# Designing a minibinder against a Bet v I/Major latex protein domain

The target, a Bet v I/Major latex protein domain-containing protein from Phaseoleae: MVAFFPISHTSCLFHTLLSSWFIIMSLAGKISTEIRVHATAAKWFNLFATQLHDVQNLTDRVHGTKLHHGHDWHHNESIKHWTSTIDGKVTTYHESIESIDEANKKITYKVFGEEFDHKFKVLKVIFQAIHKDEGGSIIKWIIEYETTSEEVDPPFGFLEYVHNGSRDVDANLLKA

The starting binder, 64 residues long: SGWRLDESPNDPGSPLILLVPRDPNYDDDDADDDDDDPNYVRFKVEFDPSEREIMRRRILRYIQ

Predicted starting complex, target first:
């Protein structure tokens, strides 16, 4: 008899909401990589800030990209559609710009749509090109995420994809 | 995958774990090889320190 009474709507809702909130908070994290590259930080930033459509020509990991919504690739209202190989699988996703910080050569993207909507409550991908006095630059990718459950892995595959894609891009930027 | 954990004997309260490529060149006969490329890659995994063991298991699941 006691077990049935403790499941009253008020008491049960409080425990359920608190537990769910705590679990959701514990699913967040941040993963990152830094890559030493040969092209300058200015050249790298210019590619992503003004020539994003060219990325599909600089790495075989990107099979295609197109404007899904909007008229300008580099406006925060525009949505891009990408088809890429991620974790050995042909994967599609949407991306939009959240912010551009020209002074720090940093661009924050939102990644969403398709399977990512089921896996992530939050998926932000941050690009930054960092000047090196010795020549070349450092490319930093940061992914800030929150998964929908503990069964969803952090976005390691996406981080590896941008990491390895950046090495391809650097090699091809130098061939121009 | 071709990744392994790089866990230093460090502070268990650390909010950081590193992933590094598995080294295909740890044959002792090639100890003088300069394949220590400055492009040697590591992924930084940051999390709430109280969740270190949960995150460690999620990483190990991925890198198998």
């Amino acid at each position: 008899m006691v077990a049935f009474f403790p499941i009253s709507h008020t008491s049960c809702l409080f425990h359920t909401l608190l537990s769910s909130w705590f679990i959701i908070m514990s699913l967040a994290g941040k993963i990152s990589t830094e890559i030493r590259v040969h092209a300058t930080a200015a050249k790298w930033f210019n590619l992503f800030a003004t020539q994003l459509h060219d990325v599909q020509n600089l790495t075989d990991r990107v099979h295609g990209t197109k404007l899904h919504h909007g008229h300008d690739w580099h406006h925060n209202e525009s949505i891009k559609h990408w088809t890429s190989t991620i974790d050995g699988k042909v994967t599609t996703y949407h991306e939009s710009i959240e912010s551009i910080d020209e002074a720090n050569k940093k661009i924050t993207y939102k990644v969403f749509g398709e399977e990512f909507d089921h896996k992530f409550k939050v998926l932000k991908v941050i690009f930054q090109a960092i000047h090196k006095d010795e020549g070349g630059s450092i490319i930093k990718w940061i992914i800030e995420y929150e998964t929908t459950s503990e069964e969803v892995d952090p976005p390691f595959g996406f981080l590896e994809y941008v990491h390895n894609g950046s090495r391809d891009v650097d090699a091809n930027l130098l061939k121009a | 995958s071709g990744w392994r954990l790089d866990e230093s004997p460090n502070d268990p309260g650390s909010p950081l774990i590193l992933l590094v490529p598995r080294d295909p060149n740890y044959d002792d006969d090639d100890a003088d090889d300069d394949d220590d490329d400055p492009n040697y890659v590591r992924f930084k995994v940051e999390f709430d320190p109280s969740e270190r063991e949960i995150m460690r298991r999620r990483i190990l699941r991925y890198i198998q």

The site combines a target strand (A28 to T33), a loop (E150 to P154) and a helix carrying F156, E160 and H163. The binder's third strand pairs with the target strand, while its helix lies against the loop and F156. All structures and binding effects here are inferred by computation, and none has been observed experimentally.

Each variant is built on the running best and compared with it, beginning with the starting binder.

## The binder's helix and third strand

The first variant, K44Q with Y62I, is expected to be a weaker binder. It cannot be placed reliably on the target, so only the old contacts offer clues. Binder K44 pairs with target S32 through its backbone, which glutamine could also do. Binder Y62 hydrogen-bonds to target D87 and E160 and rests on F156 and G157. Isoleucine lacks both ring and hydroxyl, making it the likelier cause.

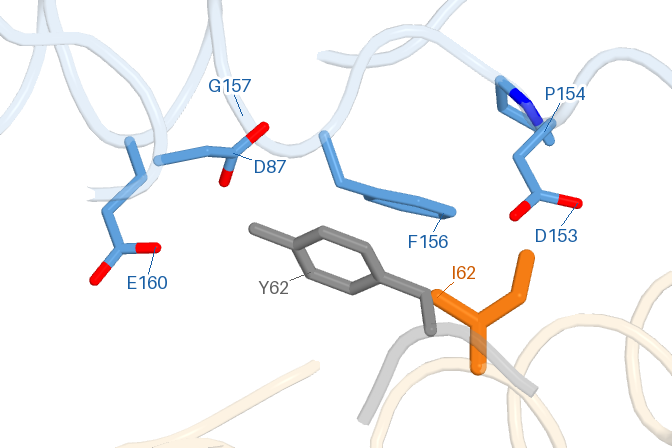
Y62I near target D87, F156 and E160, with the old side chain gray, the new one orange and target residues blue. These views use one predicted model apiece and draw its polar contacts as dashes; the description keeps to bonds found in a majority of the models.

Combining N39R, I59N and R61M also lowers predicted binding, and leaves the pose uncertain. Asparagine puts a polar group where binder I59 covers target F156. Methionine cannot reproduce binder R61's salt bridge to target D153 or its hydrogen bond to the E150 backbone. N39R adds positive charge near target R167. Any of these could contribute.

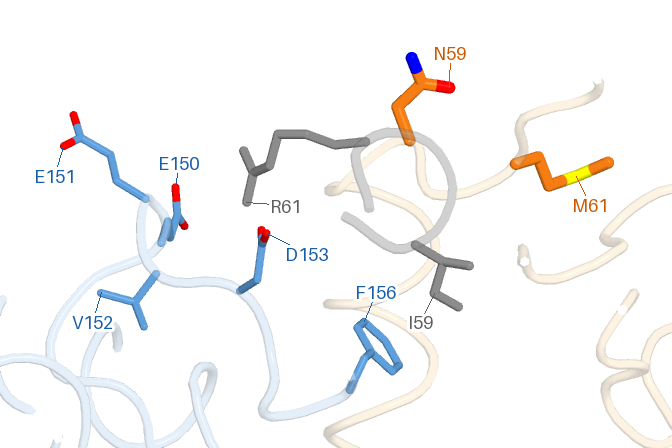
R61M and I59N near target E150, D153 and F156, with the variant laid onto the earlier pose.

With E46G and Y62L, expect a weaker binder. No dependable pose emerges. Binder E46 pairs with and leans against target K30, and glycine removes the side chain while probably loosening the strand. Leucine at 62, like isoleucine, cannot hydrogen-bond to the target's acids.

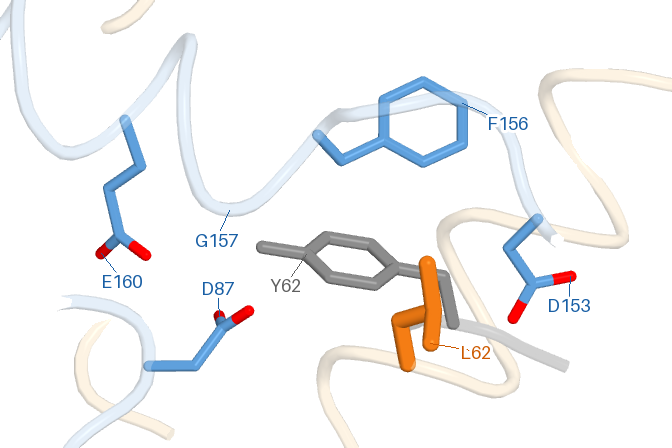
Y62L near target D87, F156 and E160.

V45A, R58V and Y62H together are expected to bind more weakly. Their placement is unresolved. Alanine offers less surface than binder V45 to target I31 and F156, valine cannot make R58's hydrogen bonds to target T147 and V152, and histidine has a shorter reach than Y62. The individual effects cannot be separated.

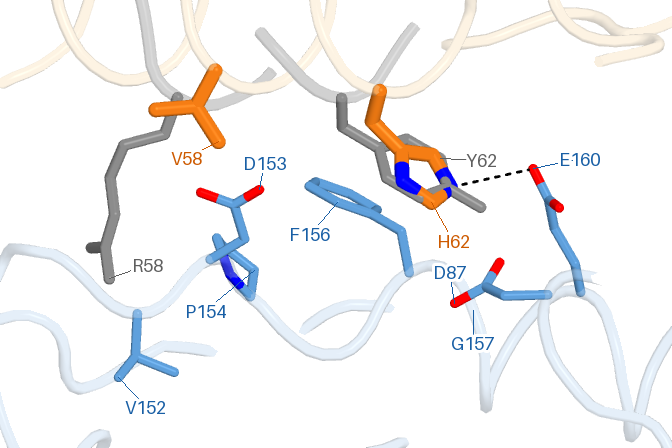
R58V and Y62H near target D87, V152, P154 and F156.

## Along the target strand and around P154

A much weaker binder is expected from W3H with V45P. The model finds no convincing arrangement. Binder W3 touches and hydrogen-bonds to target E160, and histidine has less surface to offer. Proline at 45 lacks a backbone NH and tends to distort strands, a plausible problem between two residues that pair with the target.

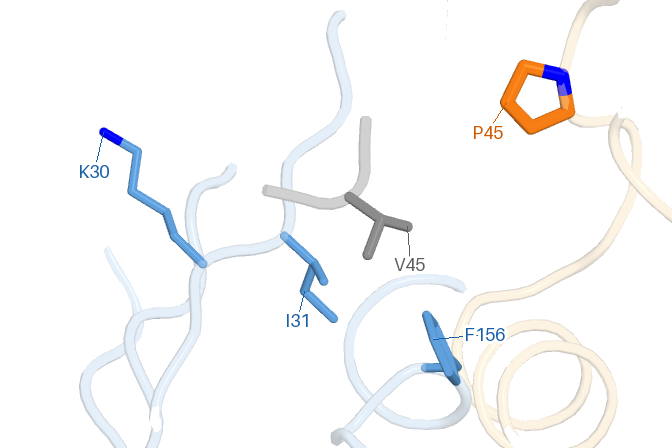
V45P near target K30, I31 and F156, with the variant laid onto the earlier pose.

K44Y with R58E brings a large drop in expected binding. This pose is also unreliable. Tyrosine could in principle keep the backbone bond to target S32. Glutamate at 58, however, reverses the charge beside the target's acidic E150, E151 and D153, so repulsion is a reasonable suspicion.

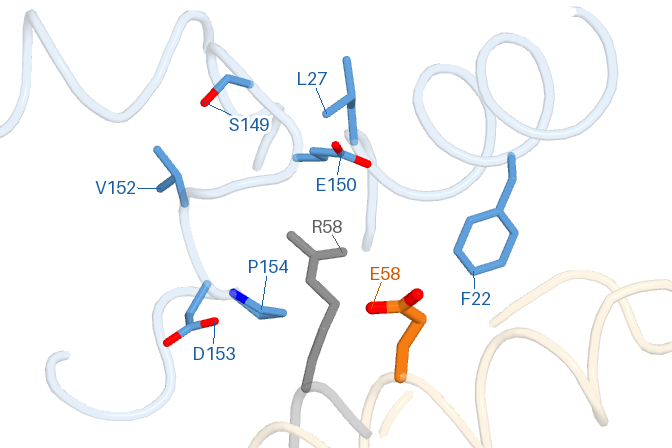
R58E near target E150, V152, D153 and P154.

The variant with R42M, F43K and E46R is expected to be a far weaker binder. It has no well-defined position on the target. Binder R42 only grazes the surface, but F43 nestles among target T33, L159, E160 and H163, where lysine would probably bury a charge. E46R also puts like charges together at target K30.

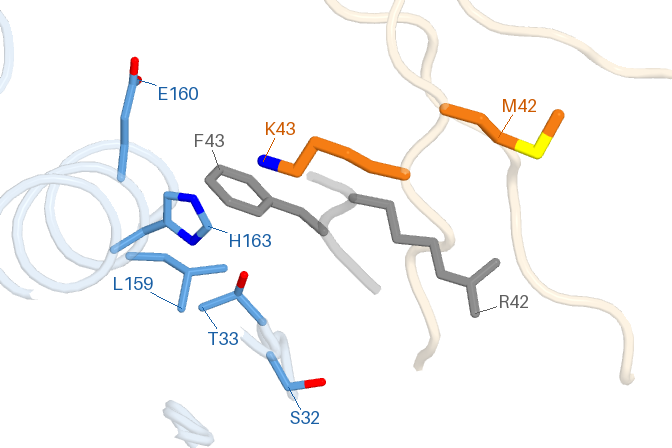
F43K and R42M near target T33, L159, E160 and H163, with the variant laid onto the earlier pose.

D6K with R58V is expected to be a much stronger binder. Binder position 6 has no lasting target contact before or after. At 58, arginine's hydrogen bonds to target T147 and V152 give way to valine resting against D153 and P154.

The pose shifts, bringing binder W3 against target H163 and binder P38 against target V37 and H38, while the backbone bonds to target S32 and K30 and the contact with I31 disappear. A compact side chain may let the helix settle better, although D6K could act indirectly. R58V's earlier appearance in a losing variant shows how companion changes can cloud a verdict. Both changes carry forward into the new running best.

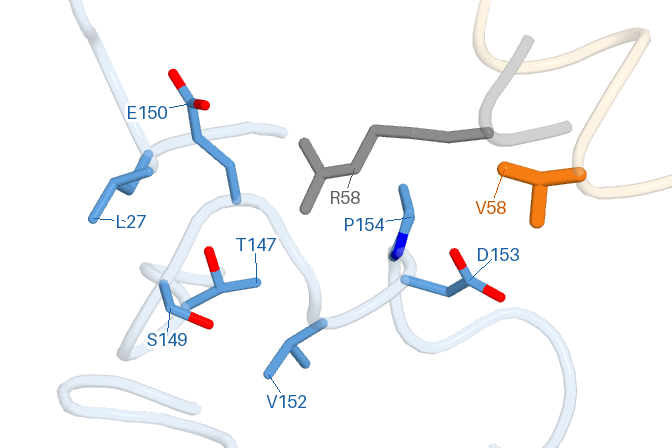
R58V near target L27, T147, V152, D153 and P154.

Adding Y40R, F43L and M55E is expected to weaken binding greatly. No trustworthy pose remains. Leucine would fill less of the site that binder F43 occupies, which now includes target F156. Glutamate puts a charge where binder M55 lies on target I31 and P154, and Y40R introduces a positive charge near target R167.

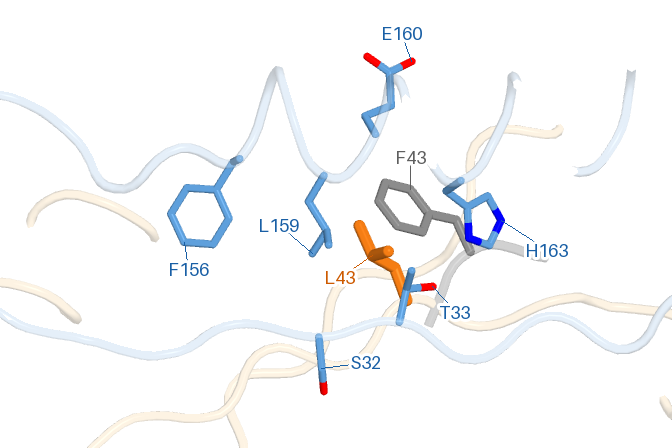
F43L near target T33, F156, L159 and H163.

## Binder position 42 and the outlying residues

S14A, L16F and R42K give what is expected to be a stronger binder. Binder positions 14 and 16 make no consistent target contact in either form. The backbone hydrogen bond at 42 moves from target H163 to T33 as the pose shifts again.

Binder W3 and L18 now lie on target F156 while L19 leaves it, and binder R22 approaches target R167. W3 gives up its hydrogen bond to E160 and its contact with H163. The backbone pairing with target S32 and K30 is present again. These contacts do not show which change helps, and all three are kept in the new running best.

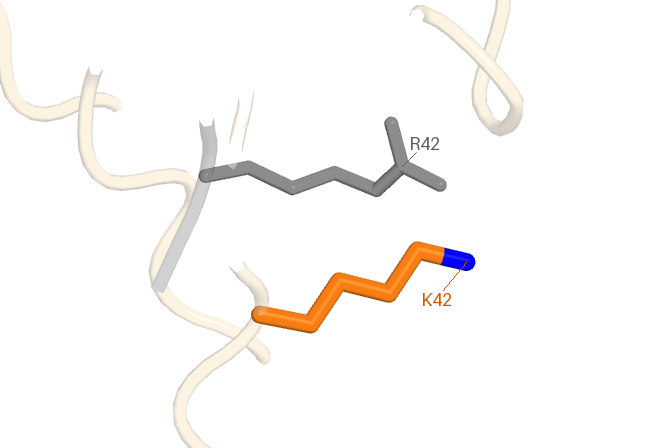
R42K, with the old binder laid onto the new pose and no target residue close enough to draw.

S8D, N10D and K42R leave expected binding about the same. The new aspartates stay clear of the target, and arginine keeps the backbone bond to target T33. Binder Y26 picks up contacts with target R61, R167 and D168 without evident benefit, so the running best stands.

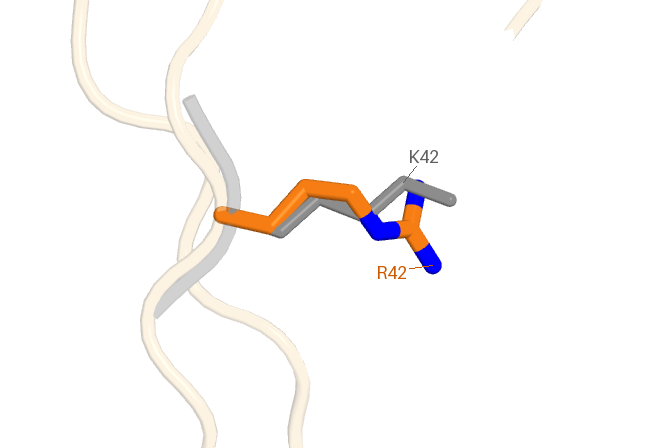
K42R, with no target residue close enough to draw.

## Around target F156 and D153

With L18Q, E46P and Y62H, the design is expected to be a much weaker binder. Its pose cannot be pinned down. Glutamine makes binder L18's contact with target F156 polar, and proline probably disrupts backbone pairing with target K30. Histidine may be too short to match Y62, which here hydrogen-bonds to target D87 while covering D153 and F156.

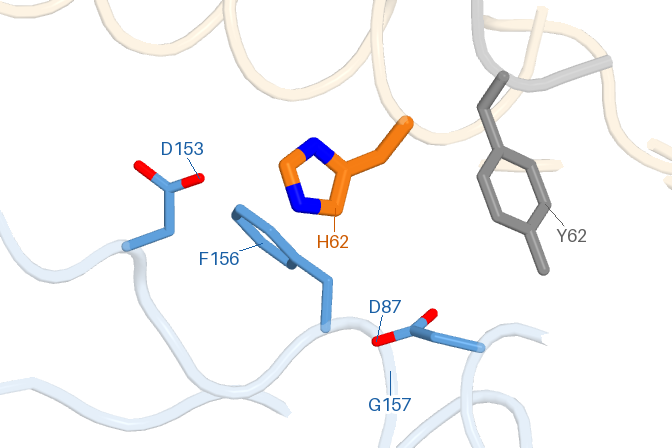
Y62H near target D87, D153 and F156.

Predicted binding falls sharply for I54R, I59Y and Y62F. Phenylalanine at 62 still covers target D153 and F156 but loses the hydrogen bond to D87. Tyrosine at 59 still touches F156, and arginine at 54 gains a bond to the target S26 backbone. Elsewhere, binder W3 leaves target E160 and V58 leaves L27. The missing hydroxyl may matter, as may crowding from the larger residues at 54 and 59.

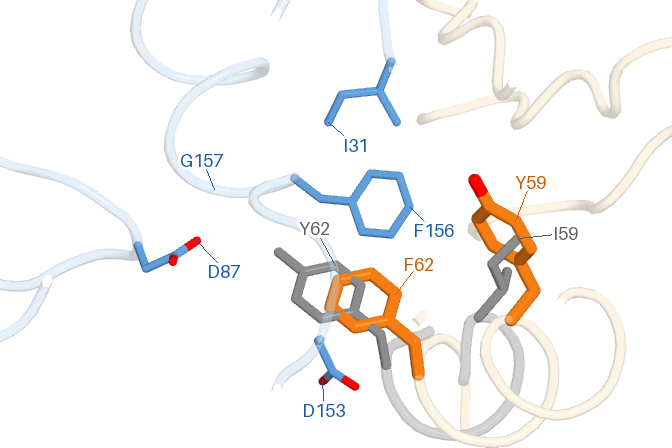
Y62F and I59Y near target I31, D87, D153 and F156.

W3R, R61K and Y62K are expected to make a far weaker binder. Binder R3 forms a salt bridge with target E160 and K62 forms one with D153, but neither covers F156 as the aromatic rings did, and the bond to D87 goes. K61 loses arginine's hold on target E150, E151 and D153, and binder V58 slips off P154. The new charge pairs apparently cannot replace that packing and hydrogen bonding.

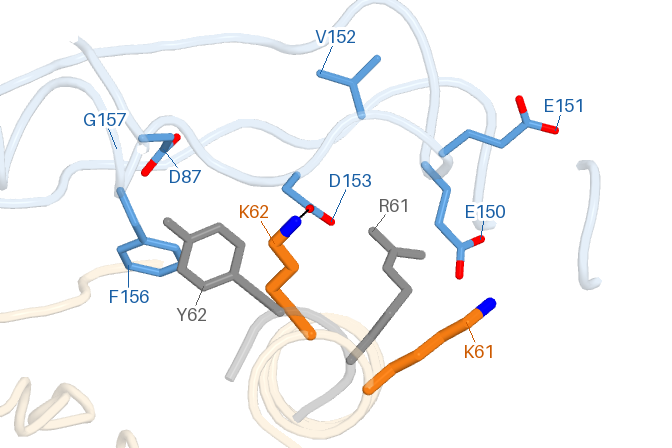
Y62K and R61K near target D87, E150, D153 and F156.

## The binder's loops and the rim of the site

N10D with K42R is expected to be neither a stronger nor a weaker binder. Position 10 stays off the target, and R42 keeps the backbone bond to target T33. Binder D23 gains a salt bridge to target R61, and binder Y26 reaches target R167 and D168. These peripheral contacts again seem to add little, and the changes are not kept.

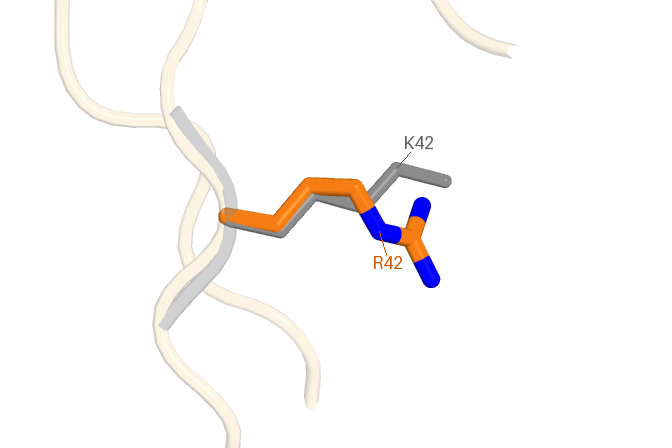
K42R, shown without target residues because none is near enough.

D33G with K42R likewise makes little difference to predicted binding. Binder position 33 has no stable contact, and R42 now only brushes target S32 and T33. The running best stays. Since arginine has repeatedly returned without a clear cost, R42K alone probably does not explain the earlier gain.

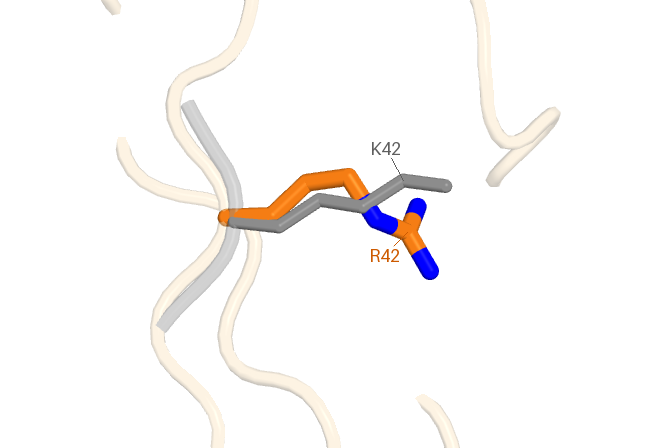
K42R, again with no target residue within drawing range.

For R22F with E51V, the expectation is a weaker binder. Binder R22 lies against target R167 and makes a backbone hydrogen bond to it despite their like charges, whereas phenylalanine makes no steady contact. V51 only skims target A28 to K30 and Y145. In the shifted pose, binder W3 and L18 leave target F156 and V41 leaves H163. W3's renewed contacts with E160 and H163, and a salt bridge from binder D36 to target K132, apparently fail to compensate.

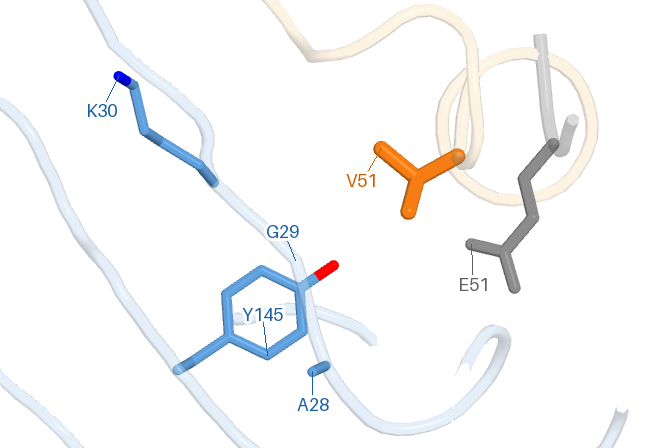
E51V near target A28, G29, K30 and Y145, with the old binder laid onto the new pose.

R22L, V45A and F47Y are expected to yield a much weaker binder. Leucine at 22 loses target R167, and tyrosine at 47 loses a faint touch on A28. Alanine at 45 barely reaches target I31 and no longer covers F156. The pose moves, taking binder W3 off F156 and E160 and L18 off F156, so the nonpolar cluster seems to come apart.

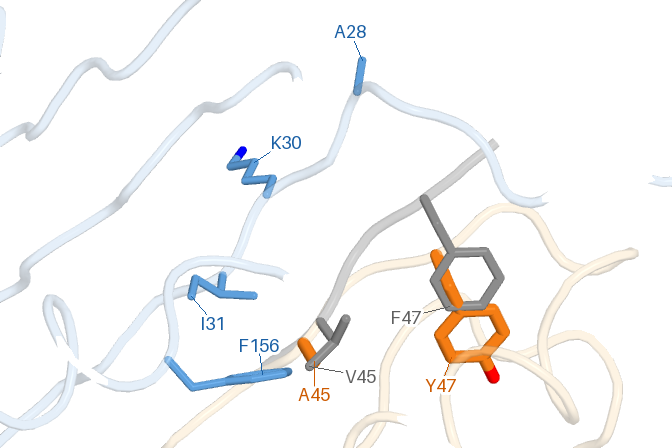
V45A and F47Y near target A28, K30, I31 and F156.

Expected binding is also far weaker with L18Q and V58I. Glutamine at 18 abandons target F156, while isoleucine at 58 keeps P154 and trades L27 for D153 and F156. As the pose shifts, binder W3 leaves F156 and R61 loses its bond to the target E150 backbone. Binder W3 and Y62 gain hydrogen bonds to target E160, and M55 meets P154. The lost leucine is a plausible cause, but isoleucine's extra bulk cannot be ruled out.

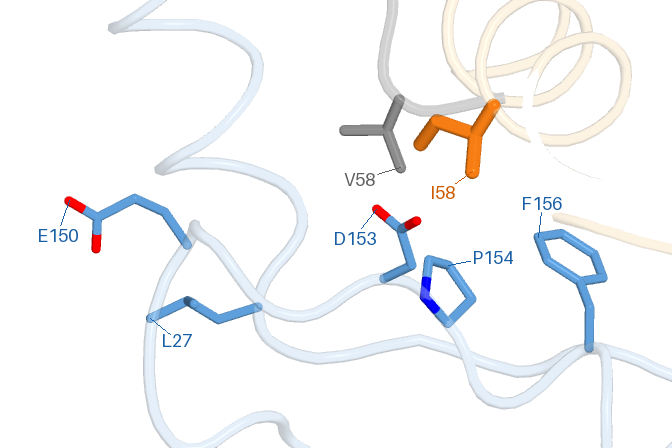
V58I near target L27, D153, P154 and F156.

## The whole interface

The best design overall carries D6K, S14A, L16F, R42K and R58V: SGWRLKESPNDPGAPFILLVPRDPNYDDDDADDDDDDPNYVKFKVEFDPSEREIMRRVILRYIQ

It is expected to be a much stronger binder than the start, and its interface is modelled with confidence.

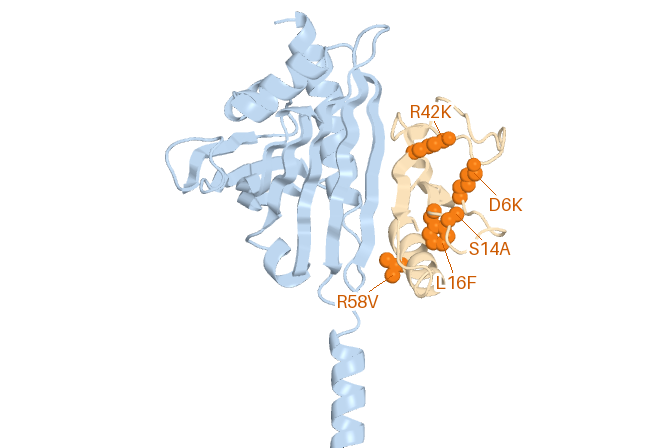
The final complex, with the target pale blue, the binder pale orange and side chains that differ from the start as orange spheres.

The predictions favor a binder that surrounds target F156 with nonpolar and aromatic side chains, here W3, L18, V45, I59 and Y62. They also favor phenylalanine at binder 43, seated among target T33, L159, E160 and H163, with V41 beside H163. Binder positions 42, 44 and 46 supply backbone bonds to target T33, S32 and K30, and lysine or arginine appears acceptable at 42.

On the binder helix, the preferred pattern is a compact valine at 58 against target L27 and P154, arginine at 61 for E150 and D153, and tyrosine at 62, whose hydroxyl reaches D87. Binder R22 looks worth keeping beside target R167.

The predictions disfavor proline or glycine in the pairing strand, smaller or polar replacements in the nonpolar cluster, and exchanging aromatic packing for salt bridges. Extra loop contacts bring no clear predicted gain. Because every variant combines changes, these preferences are firmer as a pattern than as verdicts on single residues.